# Editing a minibinder against a Chlamydia double zinc ribbon protein

The target, a double zinc ribbon domain-containing protein from Chlamydia (possibly one domain of it): MLFSSLLFPKLCYGCHTPGAYFCSNCLQKLVIENREKPCTHCFHNLCVSEINSCHFRTCNLYFFSKTALSIYSYACAGKWRAIQFFSKRIASELASLDNMPTCIVYIVSTISREIVTEVAKLEKLSMISLWPCYPKKRQIKQLPKGNKICFLSKYPLSQQWFQAILEEFSSPVVSISLFLPPDCQ

The starting binder, 70 residues long: DEDEPDEDNLEELREASGNEELFRRFYERLIRLADEAFDAYETTGEDPSEVFMRAYREALREYRAKVAAQ

Here is the predicted structure of the unmutated complex.
């Protein structure tokens, strides 16, 4: 007698245990590990207390979590359910905003293109990719004016990118990063 | 400036080559170089912009040599 589950087992993306793509233990670990923290990296010094001058906000969806990083590696390998795990969460964060962005901007290789593509599809956003060079005035000026943009990245944007956007781009920007930087261990 | 991988510069490189396959392979190489620069950031903390631009300049030099030799 052949059992089809023995031929095509579901393996958990967080821990590789057979039985499900997301086991209950890893889902519980994600809740425990994904604590709210104030964003200390990307936004305080760029968001001055004067309310009219702040065009920029950020959020981190996940912390240093081996479970979330394991799921992310499967998303990079093209596993659809891992891509959906991140893209649905990002789409939910965008839907909670007062002003919905019309465009996603990302730097090539700093986040899974498949995640960005799925978010854009779910929320009907256009996409722009930039190369990972130092931010130049020309690169910032090619971004669409007059519309809100979402910068999407695996780790928070560098200080150089924050400064360049703040100096050259006057339209609203939201920045979403999935993890704290590696050096914040 | 003109040796940076922005949209205008890359379009000029594509048009000047007259060879869509050669340009496509160059572009795919740039994606791999970006992946490697980000991997270096994750493992050593090295600035990914610096790593990428160093590799890009070398790749651009090789691409131009191939265009000239065709």

The site lies mostly on target loops. The target's Trp131 is surrounded by the binder's Pro5, Leu10, Tyr27, Leu30, Ile31, Ala34 and Phe52, and the binder's third helix lies against the neighboring Pro132, Cys133 and Tyr134. Its second helix also reaches the target's Ser109, Thr110, Lys154, Tyr155 and Pro182, while its acidic N-terminal loop meets Lys136 and Arg138. Throughout, residues numbered above 100 are the target's and the rest are the binder's.

Each candidate is made from the best design so far, called the parent, and compared with it. All structures and binding outcomes here are computer predictions, not measurements.

Candidate 1. The model says Asp35Asn+Pro48Met greatly weakens the interface. In the parent, Asp35 on the second helix hydrogen-bonds to the target's Ser109, and Pro48 at the start of the third helix grazes Pro132. Asparagine removes a charge that may strengthen the bonding to serine, while methionine replaces a rigid ring with a long, flexible chain. The candidate cannot be placed reliably on the target, and either edit could be responsible.

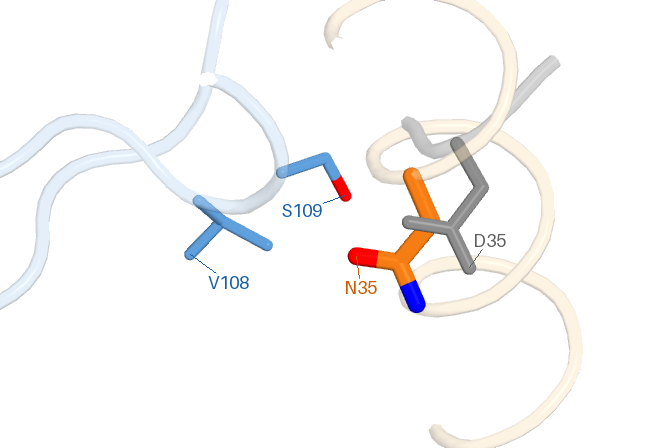
Asp35Asn, overlaid on the parent's pose near Val108 and Ser109, with the old side chain gray, the new one orange and target residues blue. The close-ups each come from a single predicted structure, whose polar contacts are dashed; the text goes by what most predictions agree on, which may be fewer bonds.

Candidate 2. Tyr27Phe+Glu50Ala, set against the parent, is predicted to bind more weakly. Phenylalanine on the second helix still rests against the target's Trp131, though it lacks the hydroxyl. Alanine on the third helix gives up the hydrogen bond from Glu50 to Tyr134. The binder's Ser49 gains a bond to the backbone of Pro132, which apparently does not make up the difference.

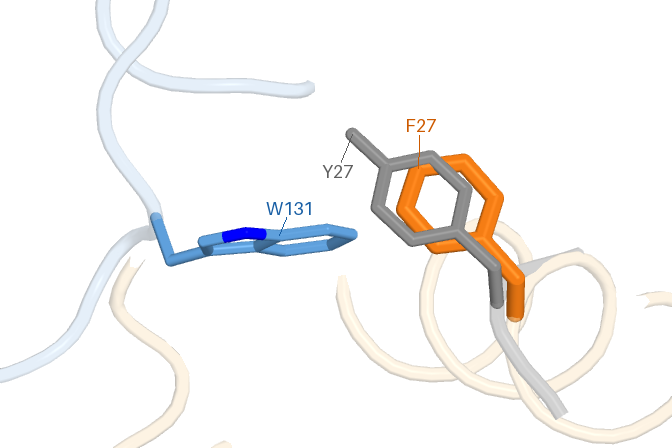
Tyr27Phe beside the target's Trp131.

Candidate 3. Tyr27Val has a lower predicted affinity than the parent. Valine still touches the target's Trp131, so the contacts alone do not explain the drop. A small, branched side chain probably covers the indole ring less well than tyrosine, and it is also a poor helix former.

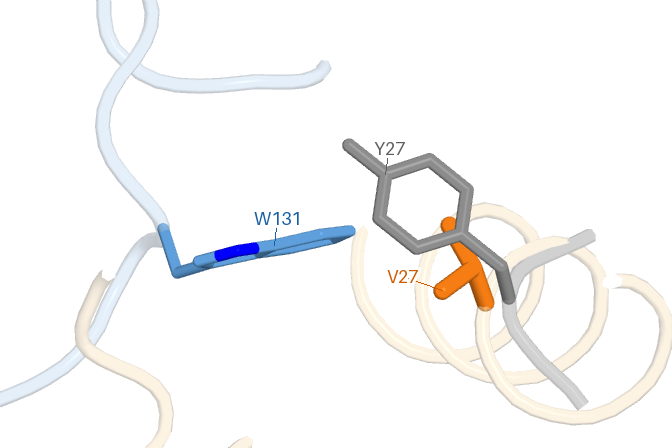
Tyr27Val beside the target's Trp131.

Candidate 4. In the modelled complex, Ser49Glu+Phe52Thr binds far less favorably than the parent, with no dependable placement. Both edits lie on the third helix, where Ser49 hydrogen-bonds to the backbone of the target's Cys133 and Phe52 covers Trp131 and Pro132. Glutamate may crowd that loop, and threonine may leave its nonpolar surface exposed, but the two effects cannot be separated here.

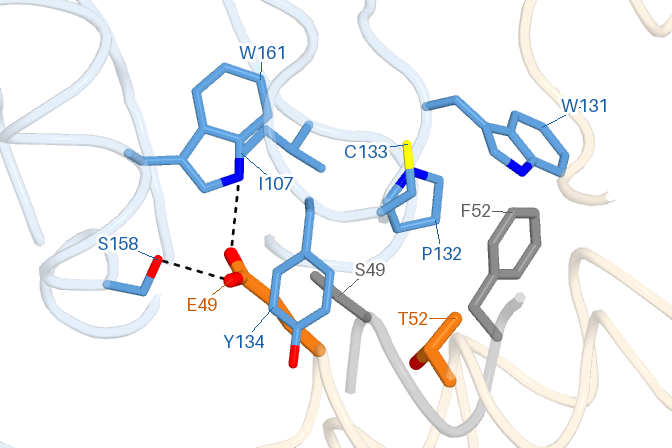
Ser49Glu+Phe52Thr, with target residues including Trp131, Pro132, Cys133 and Tyr134.

Candidate 5. The short version for Glu7Asn+Leu30Thr: much worse predicted binding. Glu7 on the first helix only brushes the target's Gln142, whereas Leu30 on the second belongs to the cluster around Trp131. A smaller, polar residue in that cluster is the more plausible cause, although neither edit is tested alone and the new contacts are uncertain.

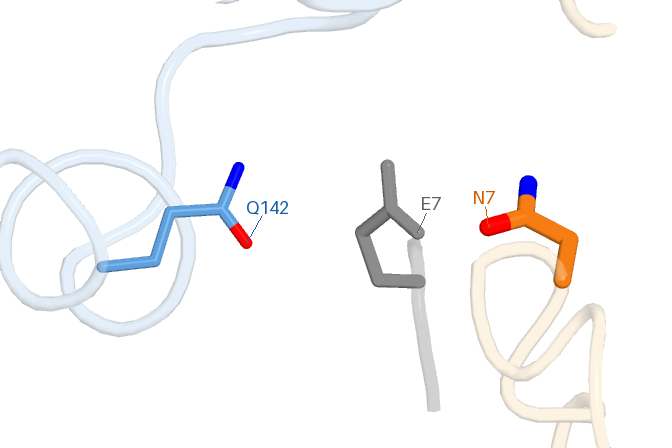
Glu7Asn, overlaid on the parent's pose near the target's Gln142.

Candidate 6. The Asp6Phe+Ile31Val variant is expected to bind much less tightly than the parent, and no clear binding mode emerges. Phenylalanine in the N-terminal loop cannot keep the salt bridge from Asp6 to the target's Arg138. Valine trims a carbon from a side chain that presses against Trp131. Either loss, or both, could matter.

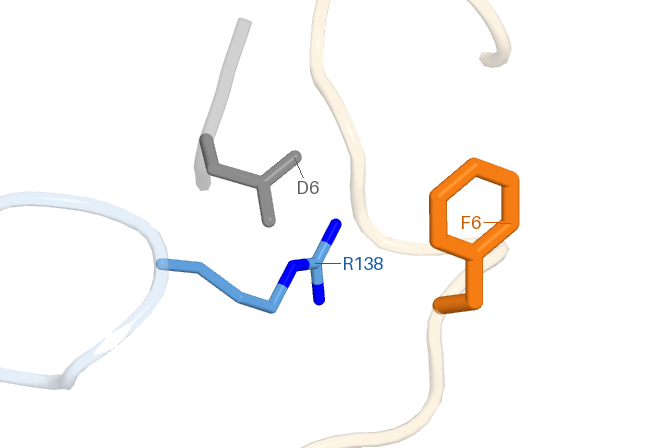
Asp6Phe, overlaid on the parent's pose near the target's Arg138.

Candidate 7. According to the model, Glu42Val severely weakens the interface. Glu42, late in the second helix, forms a salt bridge with the target's Lys154 and both hydrogen-bonds to and lies against Tyr155. Valine can make neither polar interaction, which probably explains why the binder no longer settles convincingly on the site.

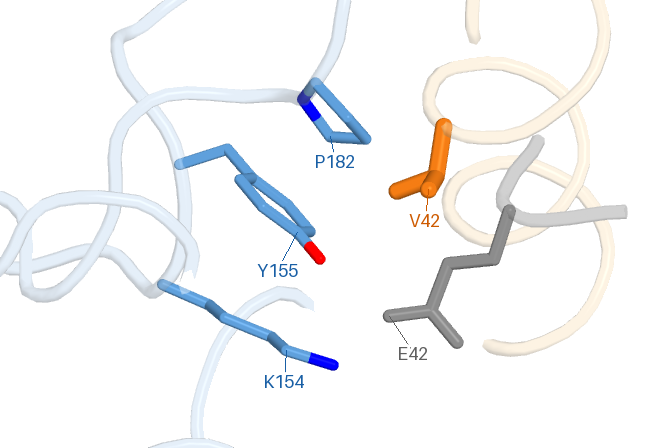
Glu42Val with the target's Lys154, Tyr155 and Pro182.

Candidate 8. For Asp6Tyr+Ala34Leu versus the parent, the prediction is far weaker binding, with no trustworthy arrangement of the complex. The charge that pairs with the target's Arg138 is again removed. Ala34 on the second helix sits snugly against Trp131 and Pro132, where leucine may not fit, though its share of the loss is unknown.

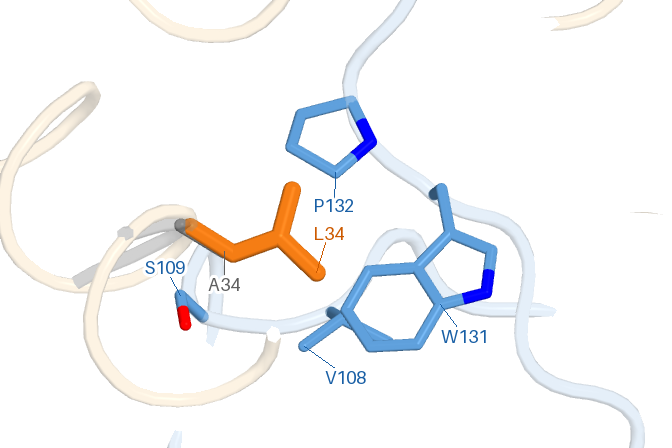
Ala34Leu, overlaid on the parent's pose among the target's Val108, Ser109, Trp131 and Pro132.

Candidate 9. The computed affinity of Glu4Lys+Ser49Gln is far below the parent's. Glu4 in the N-terminal loop forms a salt bridge with the target's Lys136, so lysine would bring like charges together. Glutamine adds bulk where serine lies close to Cys133 and Tyr134. Repulsion and crowding are both plausible, but the structure is too uncertain to show either.

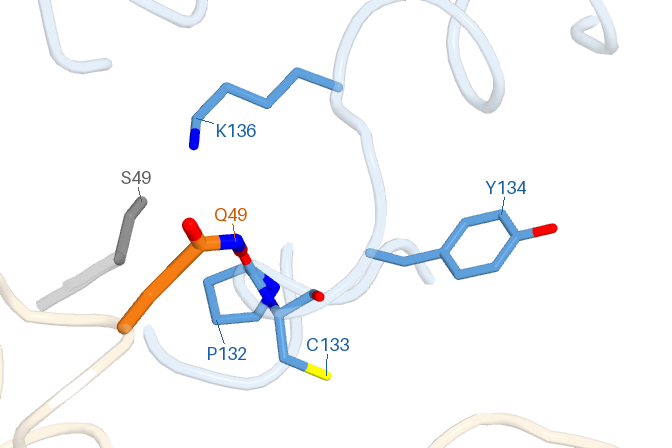
Ser49Gln with the target's Pro132, Cys133, Tyr134 and Lys136.

Candidate 10. Modelled with the target, Glu42Arg binds far less favorably than the parent and finds no definite position. Arginine is long and can hydrogen-bond, but it puts a positive charge where glutamate pairs with the target's Lys154. Together with the valine result, this suggests that the acidic group itself matters.

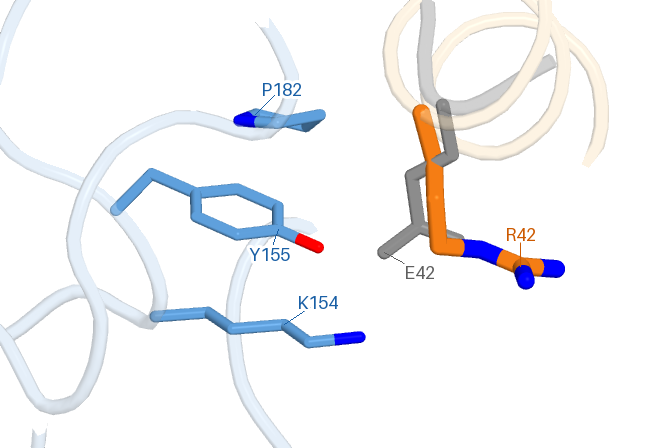
Glu42Arg, overlaid on the parent's pose near the target's Lys154, Tyr155 and Pro182.

Candidate 11. In brief, Tyr41Glu gives much worse predicted binding. Tyr41 on the second helix lays its ring against the target's Tyr155 and Pro182. The new contacts cannot be read with confidence, but a charged carboxylate is probably a poor substitute for an aromatic face against these rings.

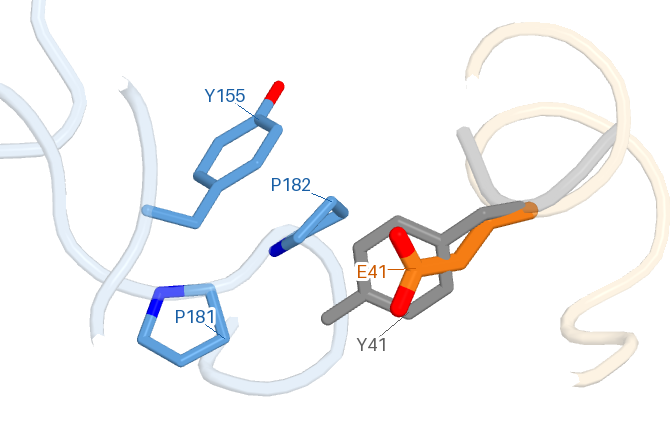
Tyr41Glu, overlaid on the parent's pose near the target's Tyr155, Pro181 and Pro182.

Candidate 12. The Ser49Ala variant is predicted to bind much more tightly than the parent. Alanine loses the hydrogen bond to the backbone of the target's Cys133 but stays nestled against Cys133 and Tyr134. The contacts alone do not explain the gain. Alanine favors a helix and has no hydroxyl to strip of water, which may be worth more than the bond. Unlike glutamate and glutamine, it also stays small. This candidate becomes the parent.

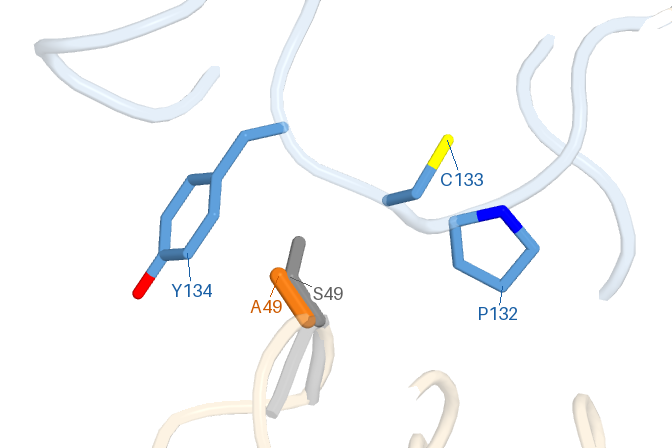
Ser49Ala with the target's Pro132, Cys133 and Tyr134.

Candidate 13. The model says Phe52Gly sharply weakens the new parent's interface, leaving the binder's placement in doubt. Glycine removes the ring that covers the target's Trp131 and Pro132, and may also loosen the third helix. The earlier loss with threonine here, though part of a pair, is consistent with a need for a large nonpolar side chain.

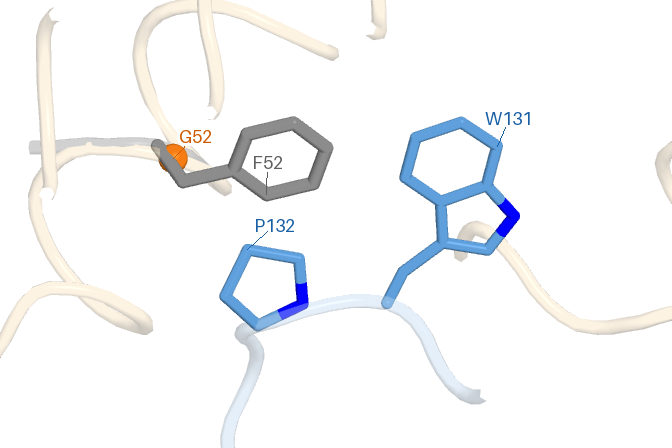
Phe52Gly, overlaid on the parent's pose near the target's Trp131 and Pro132.

Candidate 14. Asp6Thr+Pro48Val, set against the parent, is predicted to bind more tightly. Valine sits against the target's Pro132, which proline only grazed. Threonine gives up the salt bridge to Arg138 and makes only glancing contact, but hydrogen bonds appear nearby: Glu4 to Gln139, and backbone-mediated ones from Asp1 to Arg138 and Glu7 to Gln142. The gain could come from closer packing, a resettled N-terminal segment, or both. Both edits are carried forward alongside Ser49Ala.

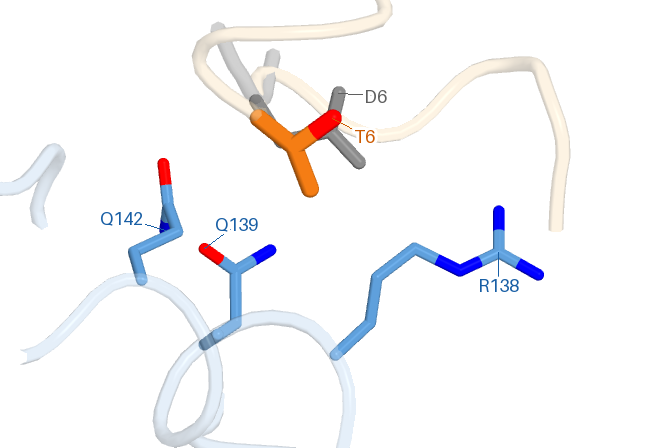
Asp6Thr with the target's Arg138, Gln139 and Gln142.

Candidate 15. Asp47Leu has a far lower predicted affinity than this parent. Asp47, in the loop before the third helix, hydrogen-bonds to the target's Tyr134, whereas leucine makes no lasting contact. The binder's Glu46 now touches Gln160, but Tyr41 loses its packing against Tyr155, as does Val48 against Pro132. The aspartate may therefore also help position the neighboring helices.

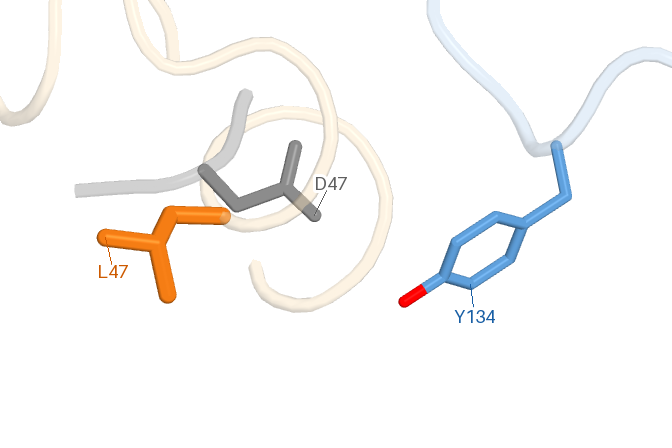
Asp47Leu near the target's Tyr134.

The best design, Asp6Thr+Pro48Val+Ser49Ala, is predicted to bind far better than the starting binder: DEDEPTEDNLEELREASGNEELFRRFYERLIRLADEAFDAYETTGEDVAEVFMRAYREALREYRAKVAAQ

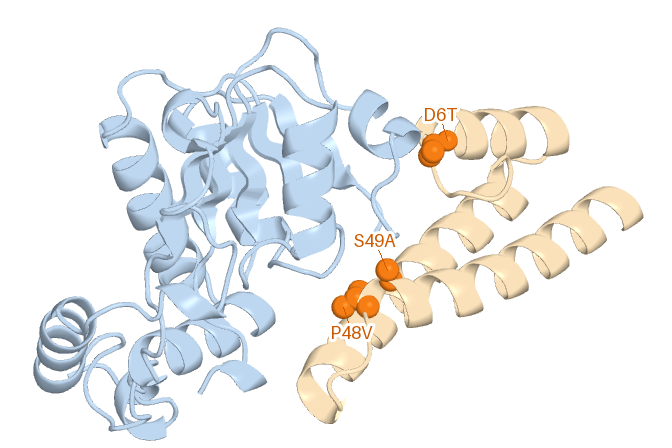
The whole final complex, with the target pale blue, the binder pale orange and the side chains of Asp6Thr+Pro48Val+Ser49Ala as orange spheres.

The predictions favor a closely fitted nonpolar surface around the target's Trp131 and Pro132, with tyrosine at binder position 27 and a large side chain such as phenylalanine at 52. Paired edits suggest, less directly, keeping Leu30, Ile31 and the small Ala34, and using valine at 48. Against Cys133 and Tyr134, position 49 does best with alanine. By the target's Tyr155, an aromatic ring is favored at 41, and Phe38 also packs there, though it is untested.

Around this core, the predictions favor glutamate at 42 for the target's Lys154 and Tyr155, and aspartate at 47 for Tyr134. The case for Asp35 at Ser109 and Glu4 at Lys136 rests on paired edits. The changes to avoid are shrinking the aromatic contacts, placing positive charge opposite the target's lysines and, probably, adding bulk at 34 or 49. Not every polar contact needs keeping, since the best predicted binder does without both the hydrogen bond from Ser49 and the salt bridge from Asp6.